The target was a bacterial DUF427 domain-containing protein.

Target sequence: MARAPHPGLPWGMRAIWNGQTLAKSSNTVIVEGNHYFPLEDVEQQFLRPSDTHTVCPWKGTASYYTVEVEGLTNPDAAWYYPEPKEAAENIRGRVAFWKGVVVSEN

Starting antibody Fv, numbered sequentially along each chain: VH: QVHLVQSGSELKKPGASVKVSCKASGYDFDLPRVKWVRQAPGQGLEWMGWINDNPDKAAYAQGFTGRFVFSLDTSVDTAFLEISSLKTEDTGIYYCATYPSRRYYFGSEQALGDQVWGRGTLVTVSS VL: QSVLTQPPSASGTPGQSVNISCSGSSSNLGKTDVYWYQQLPGTAPKLLIYRDDERPSGVPDRFSGSKSDTSASLAISGLRSEDEADYYCATFDTTLKQQLFGGGTKLTVL

All structures and binding effects described here were predicted by computation, and none was measured.

## Variant 1: H:W50I and H:Y105N

The starting design was the first template, the running best on which mutations were made. H:W50, in CDR-H2, rested against the target's N18–G19 loop, while H:Y105, in CDR-H3, only grazed E40 (H: and L: mark the binder's heavy and light chains; unprefixed residues are the target's). Replacing them with isoleucine and asparagine was predicted to be severely damaging. No reliable pose emerged. A broad indole suits the exposed backbone around a glycine, and isoleucine may have covered it poorly.

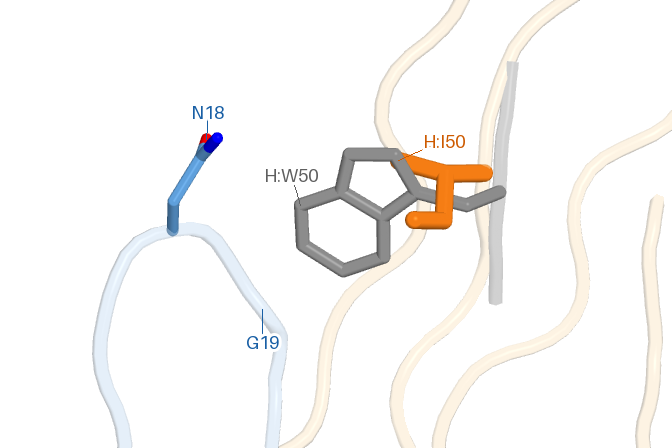
H:W50I overlaid on the template's pose near N18 and G19, with the old side chain gray, the new one orange and target residues blue. The close-ups each come from a single predicted structure, whose polar contacts are dashed; the text follows the consensus of the predictions, so the two can differ.

## Variant 2: H:F29T and L:Y35H

H:F29, in CDR-H1, had no lasting target contact. L:Y35, in CDR-L1, hydrogen-bonded to E68 and lay against both E68 and E70. With threonine and histidine in their places, predicted affinity decreased sharply, and the complex could not be modelled with confidence. Histidine may have filled the tyrosine's space poorly, or the loss of H:F29 may have unsettled CDR-H1.

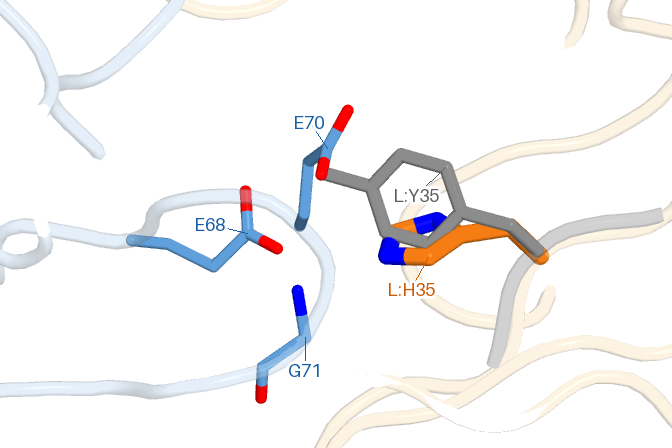
L:Y35H overlaid on the template's pose near E68, E70 and G71.

## Variant 3: H:D30Y and H:W50Q

One mutation replaced the CDR-H1 aspartate that formed a salt bridge with K24, and the other replaced the tryptophan covering N18 and G19. The pair was predicted to be highly damaging and gave no dependable pose. Like isoleucine, glutamine lacks tryptophan's flat face, although the loss of charge at H:30 could also have contributed.

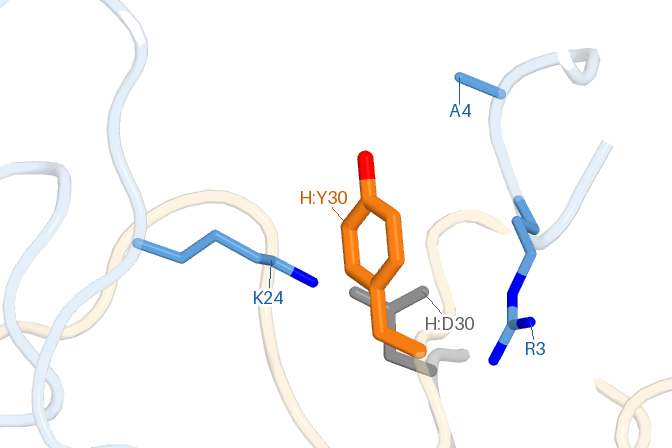
H:D30Y overlaid on the template's pose near R3, A4 and K24.

## Variant 4: H:G26L and H:Y99N

H:G26, in CDR-H1, made no steady contact, whereas the CDR-H3 residue H:Y99 leaned on F46 and E70, linking two target loops. Predicted affinity decreased greatly with leucine and asparagine there. The binder's placement became uncertain. Asparagine was probably too small to span both loops, and leucine may have strained a backbone shape that glycine allowed.

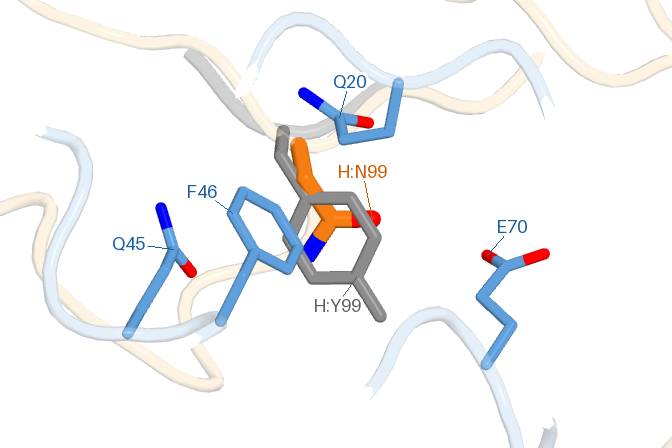
H:Y99N overlaid on the template's pose near Q20, Q45, F46 and E70.

## Variant 5: H:Y27V and L:R51W

H:Y27, in CDR-H1, did not regularly touch the target. L:R51, in CDR-L2, formed a salt bridge with E68 and hydrogen bonds to the backbone of Q45 and L47. Valine and tryptophan together were predicted to be very damaging, leaving no credible pose. Tryptophan offers neither arginine's charge nor its spread of hydrogen-bond donors, a plausible cause that could not be separated from H:Y27V.

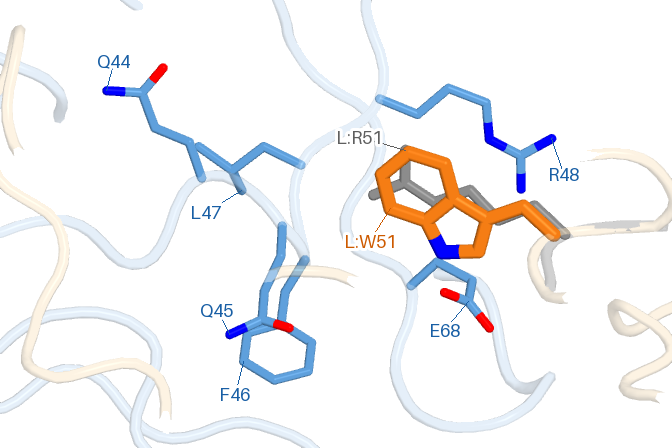
L:R51W overlaid on the template's pose near Q44–R48 and E68.

## Variant 6: H:D30Y and H:K35R

Both mutations affected CDR-H1 salt bridges: H:D30 paired with K24, and H:K35 paired with and packed against E70. A large decrease in predicted affinity followed, again without a trustworthy pose. Arginine preserved the positive charge, but its wider tip may have fitted badly beside E70. H:D30Y remained an equally possible cause.

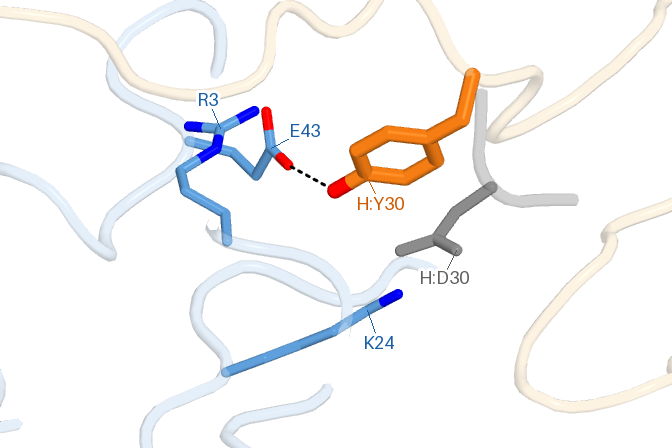
H:D30Y with target residues R3, K24 and E43.

## Variant 7: H:P55L and H:R102F

H:P55, in CDR-H2, had no consistent contact, and H:R102, in CDR-H3, hydrogen-bonded to E43 through its backbone. The change to leucine and phenylalanine was predicted to be strongly damaging. No convincing complex was obtained. Phenylalanine could in principle keep a backbone bond, so the old contacts did not explain the result, though losing positive charge near E43 may have mattered.

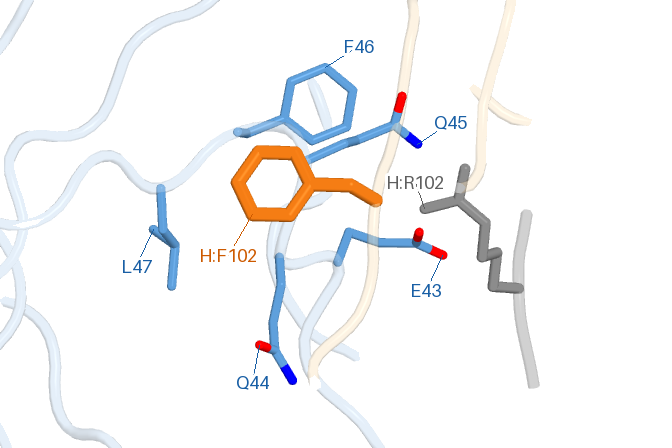
H:R102F overlaid on the template's pose near E43–L47.

## Variant 8: H:D28P and L:D33L

H:D28, in CDR-H1, lacked a steady contact. L:D33, in CDR-L1, formed a salt bridge with R48 and a backbone hydrogen bond with G71, but also pressed against the like-charged E68. Proline and leucine were predicted to be advantageous, and this variant became the template.

L:L33 kept the G71 bond and nestled against E68, G71 and T73, while H:P28 still had no steady contact. H:Y99 gained a hydrogen bond to E70, and H:P100 a backbone bond to Q45. Contacts from H:W50 to N18, L:R51 to L47 and L:F92 to G71 dropped away. Relieving repulsion from E68 may have outweighed the lost R48 bridge, although proline could also have helped by stiffening CDR-H1.

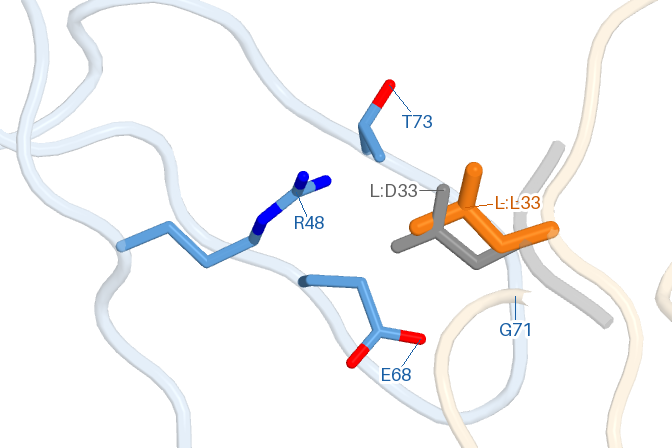
L:D33L with target residues R48, E68, G71 and T73.

## Variant 9: H:P100Q and L:Y35F

The backbone of H:P100, in CDR-H3, bonded to Q45, and L:Y35 bonded to E68 while packing against E68 and E70. Substituting glutamine and phenylalanine decreased predicted affinity substantially. H:Q100 kept the backbone bond, but L:F35 lost E68 and lay against E70 and G71. H:Y99 also lost its hold on E70, and L:R51 its packing on E68. The missing hydroxyl may have loosened this whole acidic patch, with a more flexible CDR-H3 possibly adding to the cost.

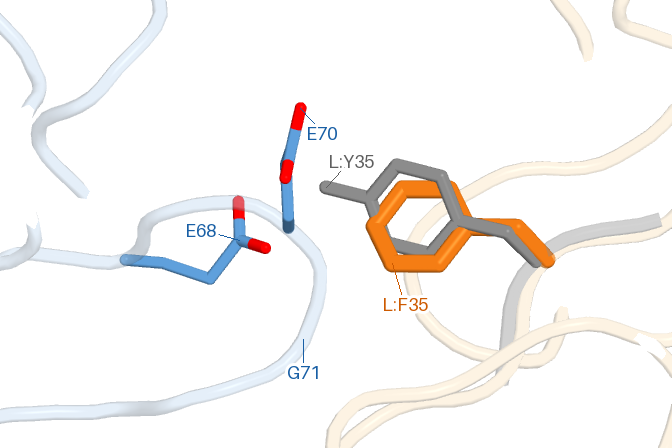
L:Y35F with target residues E68, E70 and G71.

## Variant 10: H:R33Y and L:Y35H

H:R33, in CDR-H1, hydrogen-bonded to the N18 backbone and lay along G19 and Q20, while L:Y35 held E68 and E70. The tyrosine and histidine replacements were predicted to be markedly damaging, and the pose shifted. H:Y33 kept the packing and bonded to E70 but lost N18. L:H35 bonded to E68 and the G71 backbone without the tyrosine's packing. An E68 hydrogen bond was thus apparently not enough, and ring packing or the arginine probably mattered too.

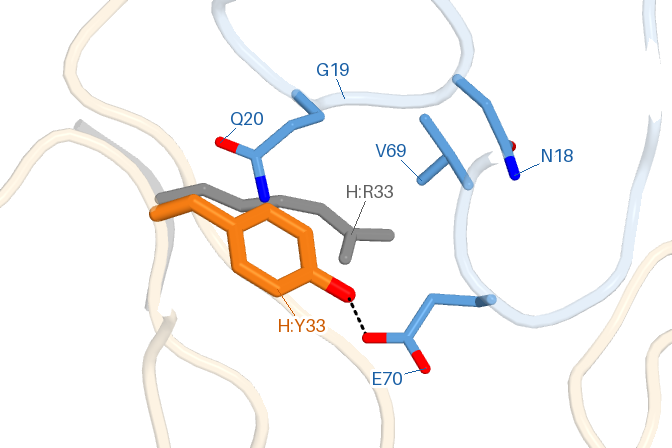
H:R33Y with target residues N18, G19, Q20, V69 and E70.

## Variant 11: H:D30E and H:R102D

H:D30E lengthened the acid paired with K24. H:R102D reversed the charge of a residue that packed against Q45 and bonded to E43 through its backbone. Predicted affinity decreased steeply, and the binder moved on the target. The K24 bridge and E43 bond survived, but the Q45 packing did not. H:K35 and H:Y99 lost contacts with E70, and H:R103 with D41. An added carboxylate near E43 was plausibly repelled, though H:D30E was not tested alone.

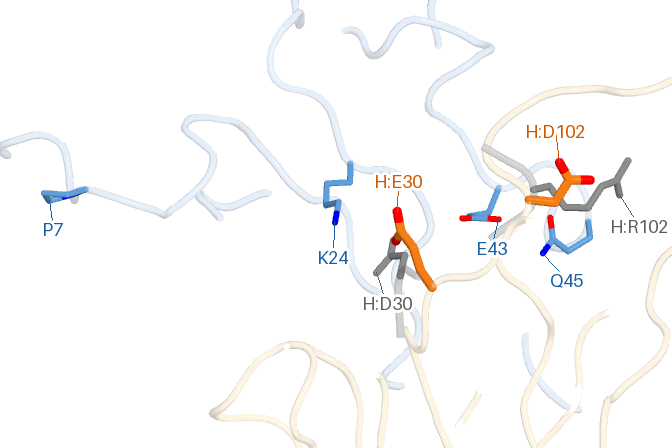
H:R102D and H:D30E with target residues P7, K24, E43 and Q45.

## Variant 12: H:F29W and H:S101K

H:F29 had no stable target contact, while H:S101, in CDR-H3, hydrogen-bonded to E43. Enlarging them to tryptophan and lysine was predicted to be damaging, though less so than the earlier losses. H:W29 made no steady contact either, and H:K101 only brushed E43. H:Y99 gained packing on Q45, but H:R103 lost its E43 salt bridge and its packing on D41 and E43. Despite its complementary charge, lysine may have been too long for this spot and displaced the nearby arginine.

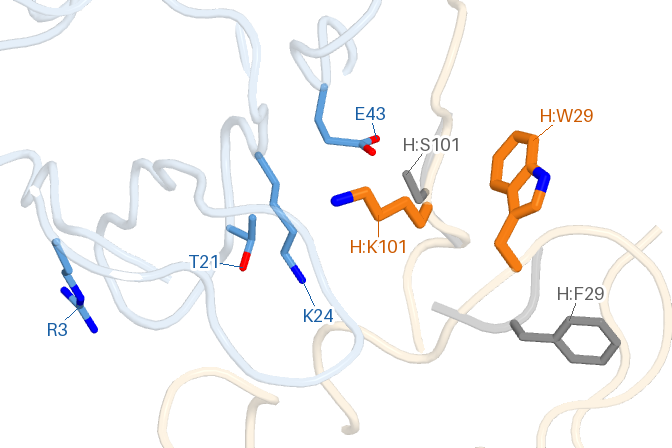
H:S101K and H:F29W with target residues R3, T21, K24 and E43.

## Variant 13: H:D30N and L:L33H

Asparagine neutralized the partner of K24, and histidine replaced the leucine that lay against E68, G71 and T73 and bonded to the G71 backbone. Together they were predicted to be severely damaging. The pose could no longer be assigned reliably. A rigid, polar ring may have suited the leucine's niche poorly, but the missing charge at H:30 was another candidate.

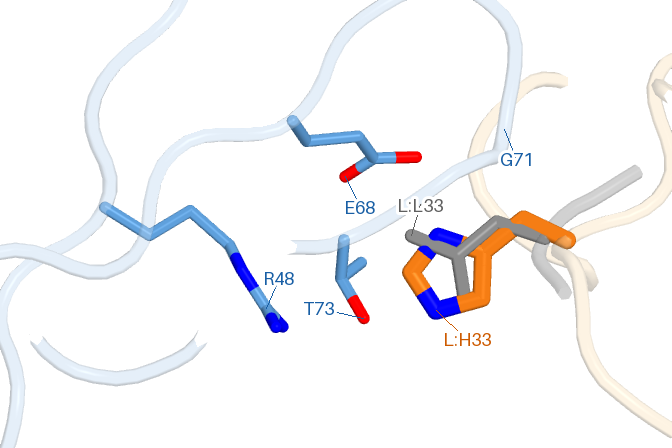
L:L33H with target residues R48, E68, G71 and T73.

## Variant 14: H:P55I and H:E109R

Neither H:P55 in CDR-H2 nor H:E109 in CDR-H3 touched the target consistently. With isoleucine and arginine, predicted affinity increased, and both mutations were carried into a new template.

H:I55 only skimmed N106, whereas H:R109 packed against Q44 and formed a backbone-to-backbone hydrogen bond with Q45. More of CDR-H3 engaged: H:R103 met V42, H:L112 met F46, and the H:G113 backbone bonded to Q45. The charge reversal may have let the loop settle against this acidic region, although H:R109 formed no salt bridge and neither mutation was isolated.

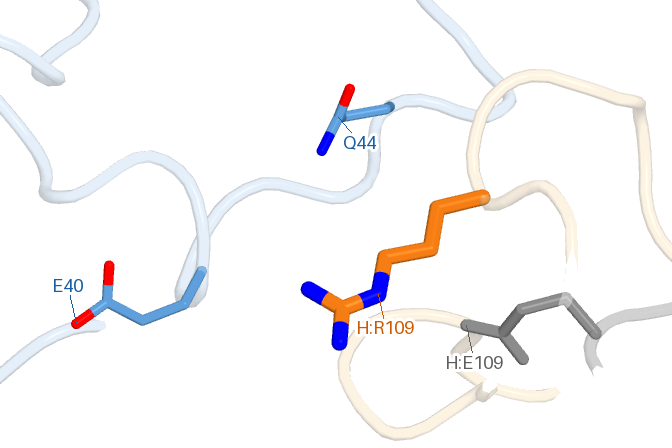
H:E109R near E40 and Q44, with the two designs superimposed.

## Variant 15: H:R33K and L:Y35F

In the template, H:R33 bonded to the N18 backbone, packed along G19 and Q20, and formed a salt bridge with E70. L:Y35 still held E68 and E70. Lysine and phenylalanine were predicted to be highly damaging. H:K33 reproduced the arginine's contacts, but L:F35 again lost E68, and H:Y99 again lost its E70 packing. H:I55 gained I16, while H:N54 lost its bond to N106. The echo of variant 9 pointed toward the missing hydroxyl, without clearing H:R33K.

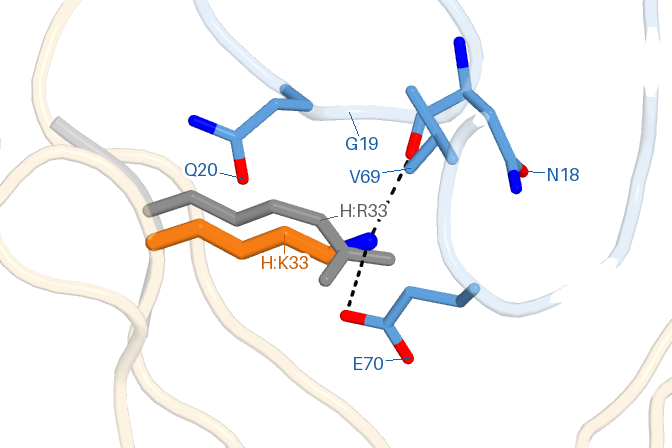
H:R33K with target residues N18, G19, Q20, V69 and E70.

## What the predictions favored

Variant 14 was the best design overall, combining H:D28P, H:P55I, H:E109R and L:D33L. Its predicted affinity was far higher than that of the starting design, and its interface was modelled with confidence.

Final sequence: VH: QVHLVQSGSELKKPGASVKVSCKASGYPFDLPRVKWVRQAPGQGLEWMGWINDNIDKAAYAQGFTGRFVFSLDTSVDTAFLEISSLKTEDTGIYYCATYPSRRYYFGSRQALGDQVWGRGTLVTVSS VL: QSVLTQPPSASGTPGQSVNISCSGSSSNLGKTLVYWYQQLPGTAPKLLIYRDDERPSGVPDRFSGSKSDTSASLAISGLRSEDEADYYCATFDTTLKQQLFGGGTKLTVL

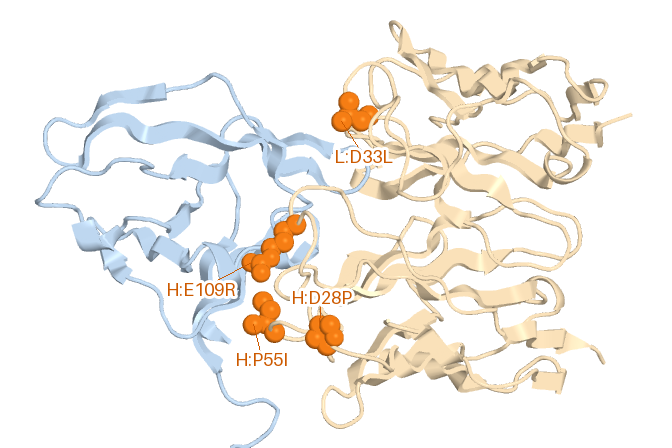
The whole final complex, with the target pale blue, the binder pale orange and side chains that differ from the start as orange spheres.

Because mutations always came in pairs, individual preferences remained inferences. Around E68 and E70, the predictions favored positive residues at H:R33, H:K35 and L:R51, with tyrosines at L:Y35 and H:Y99 supplying both ring packing and hydrogen bonds. At L:33 they favored leucine over aspartate or histidine.

Along D41–F46, they favored a closely fitted CDR-H3 with backbone bonds to E43 and Q45, a small polar residue at H:101, arginines at H:102, H:103 and H:109, and H:L112 against F46. The N18–G19 loop suited the flat ring of H:W50, and nearby R14 paired with H:D53. H:D30 was unresolved: every variant replacing it fared badly, yet in the final model it had lost K24 and sat near the like-charged E43.

The predictions argued against acids beside E43 or E68, a long side chain at H:101, and smaller residues at H:50 or H:99. Above all, they disfavored replacing L:Y35, even with phenylalanine.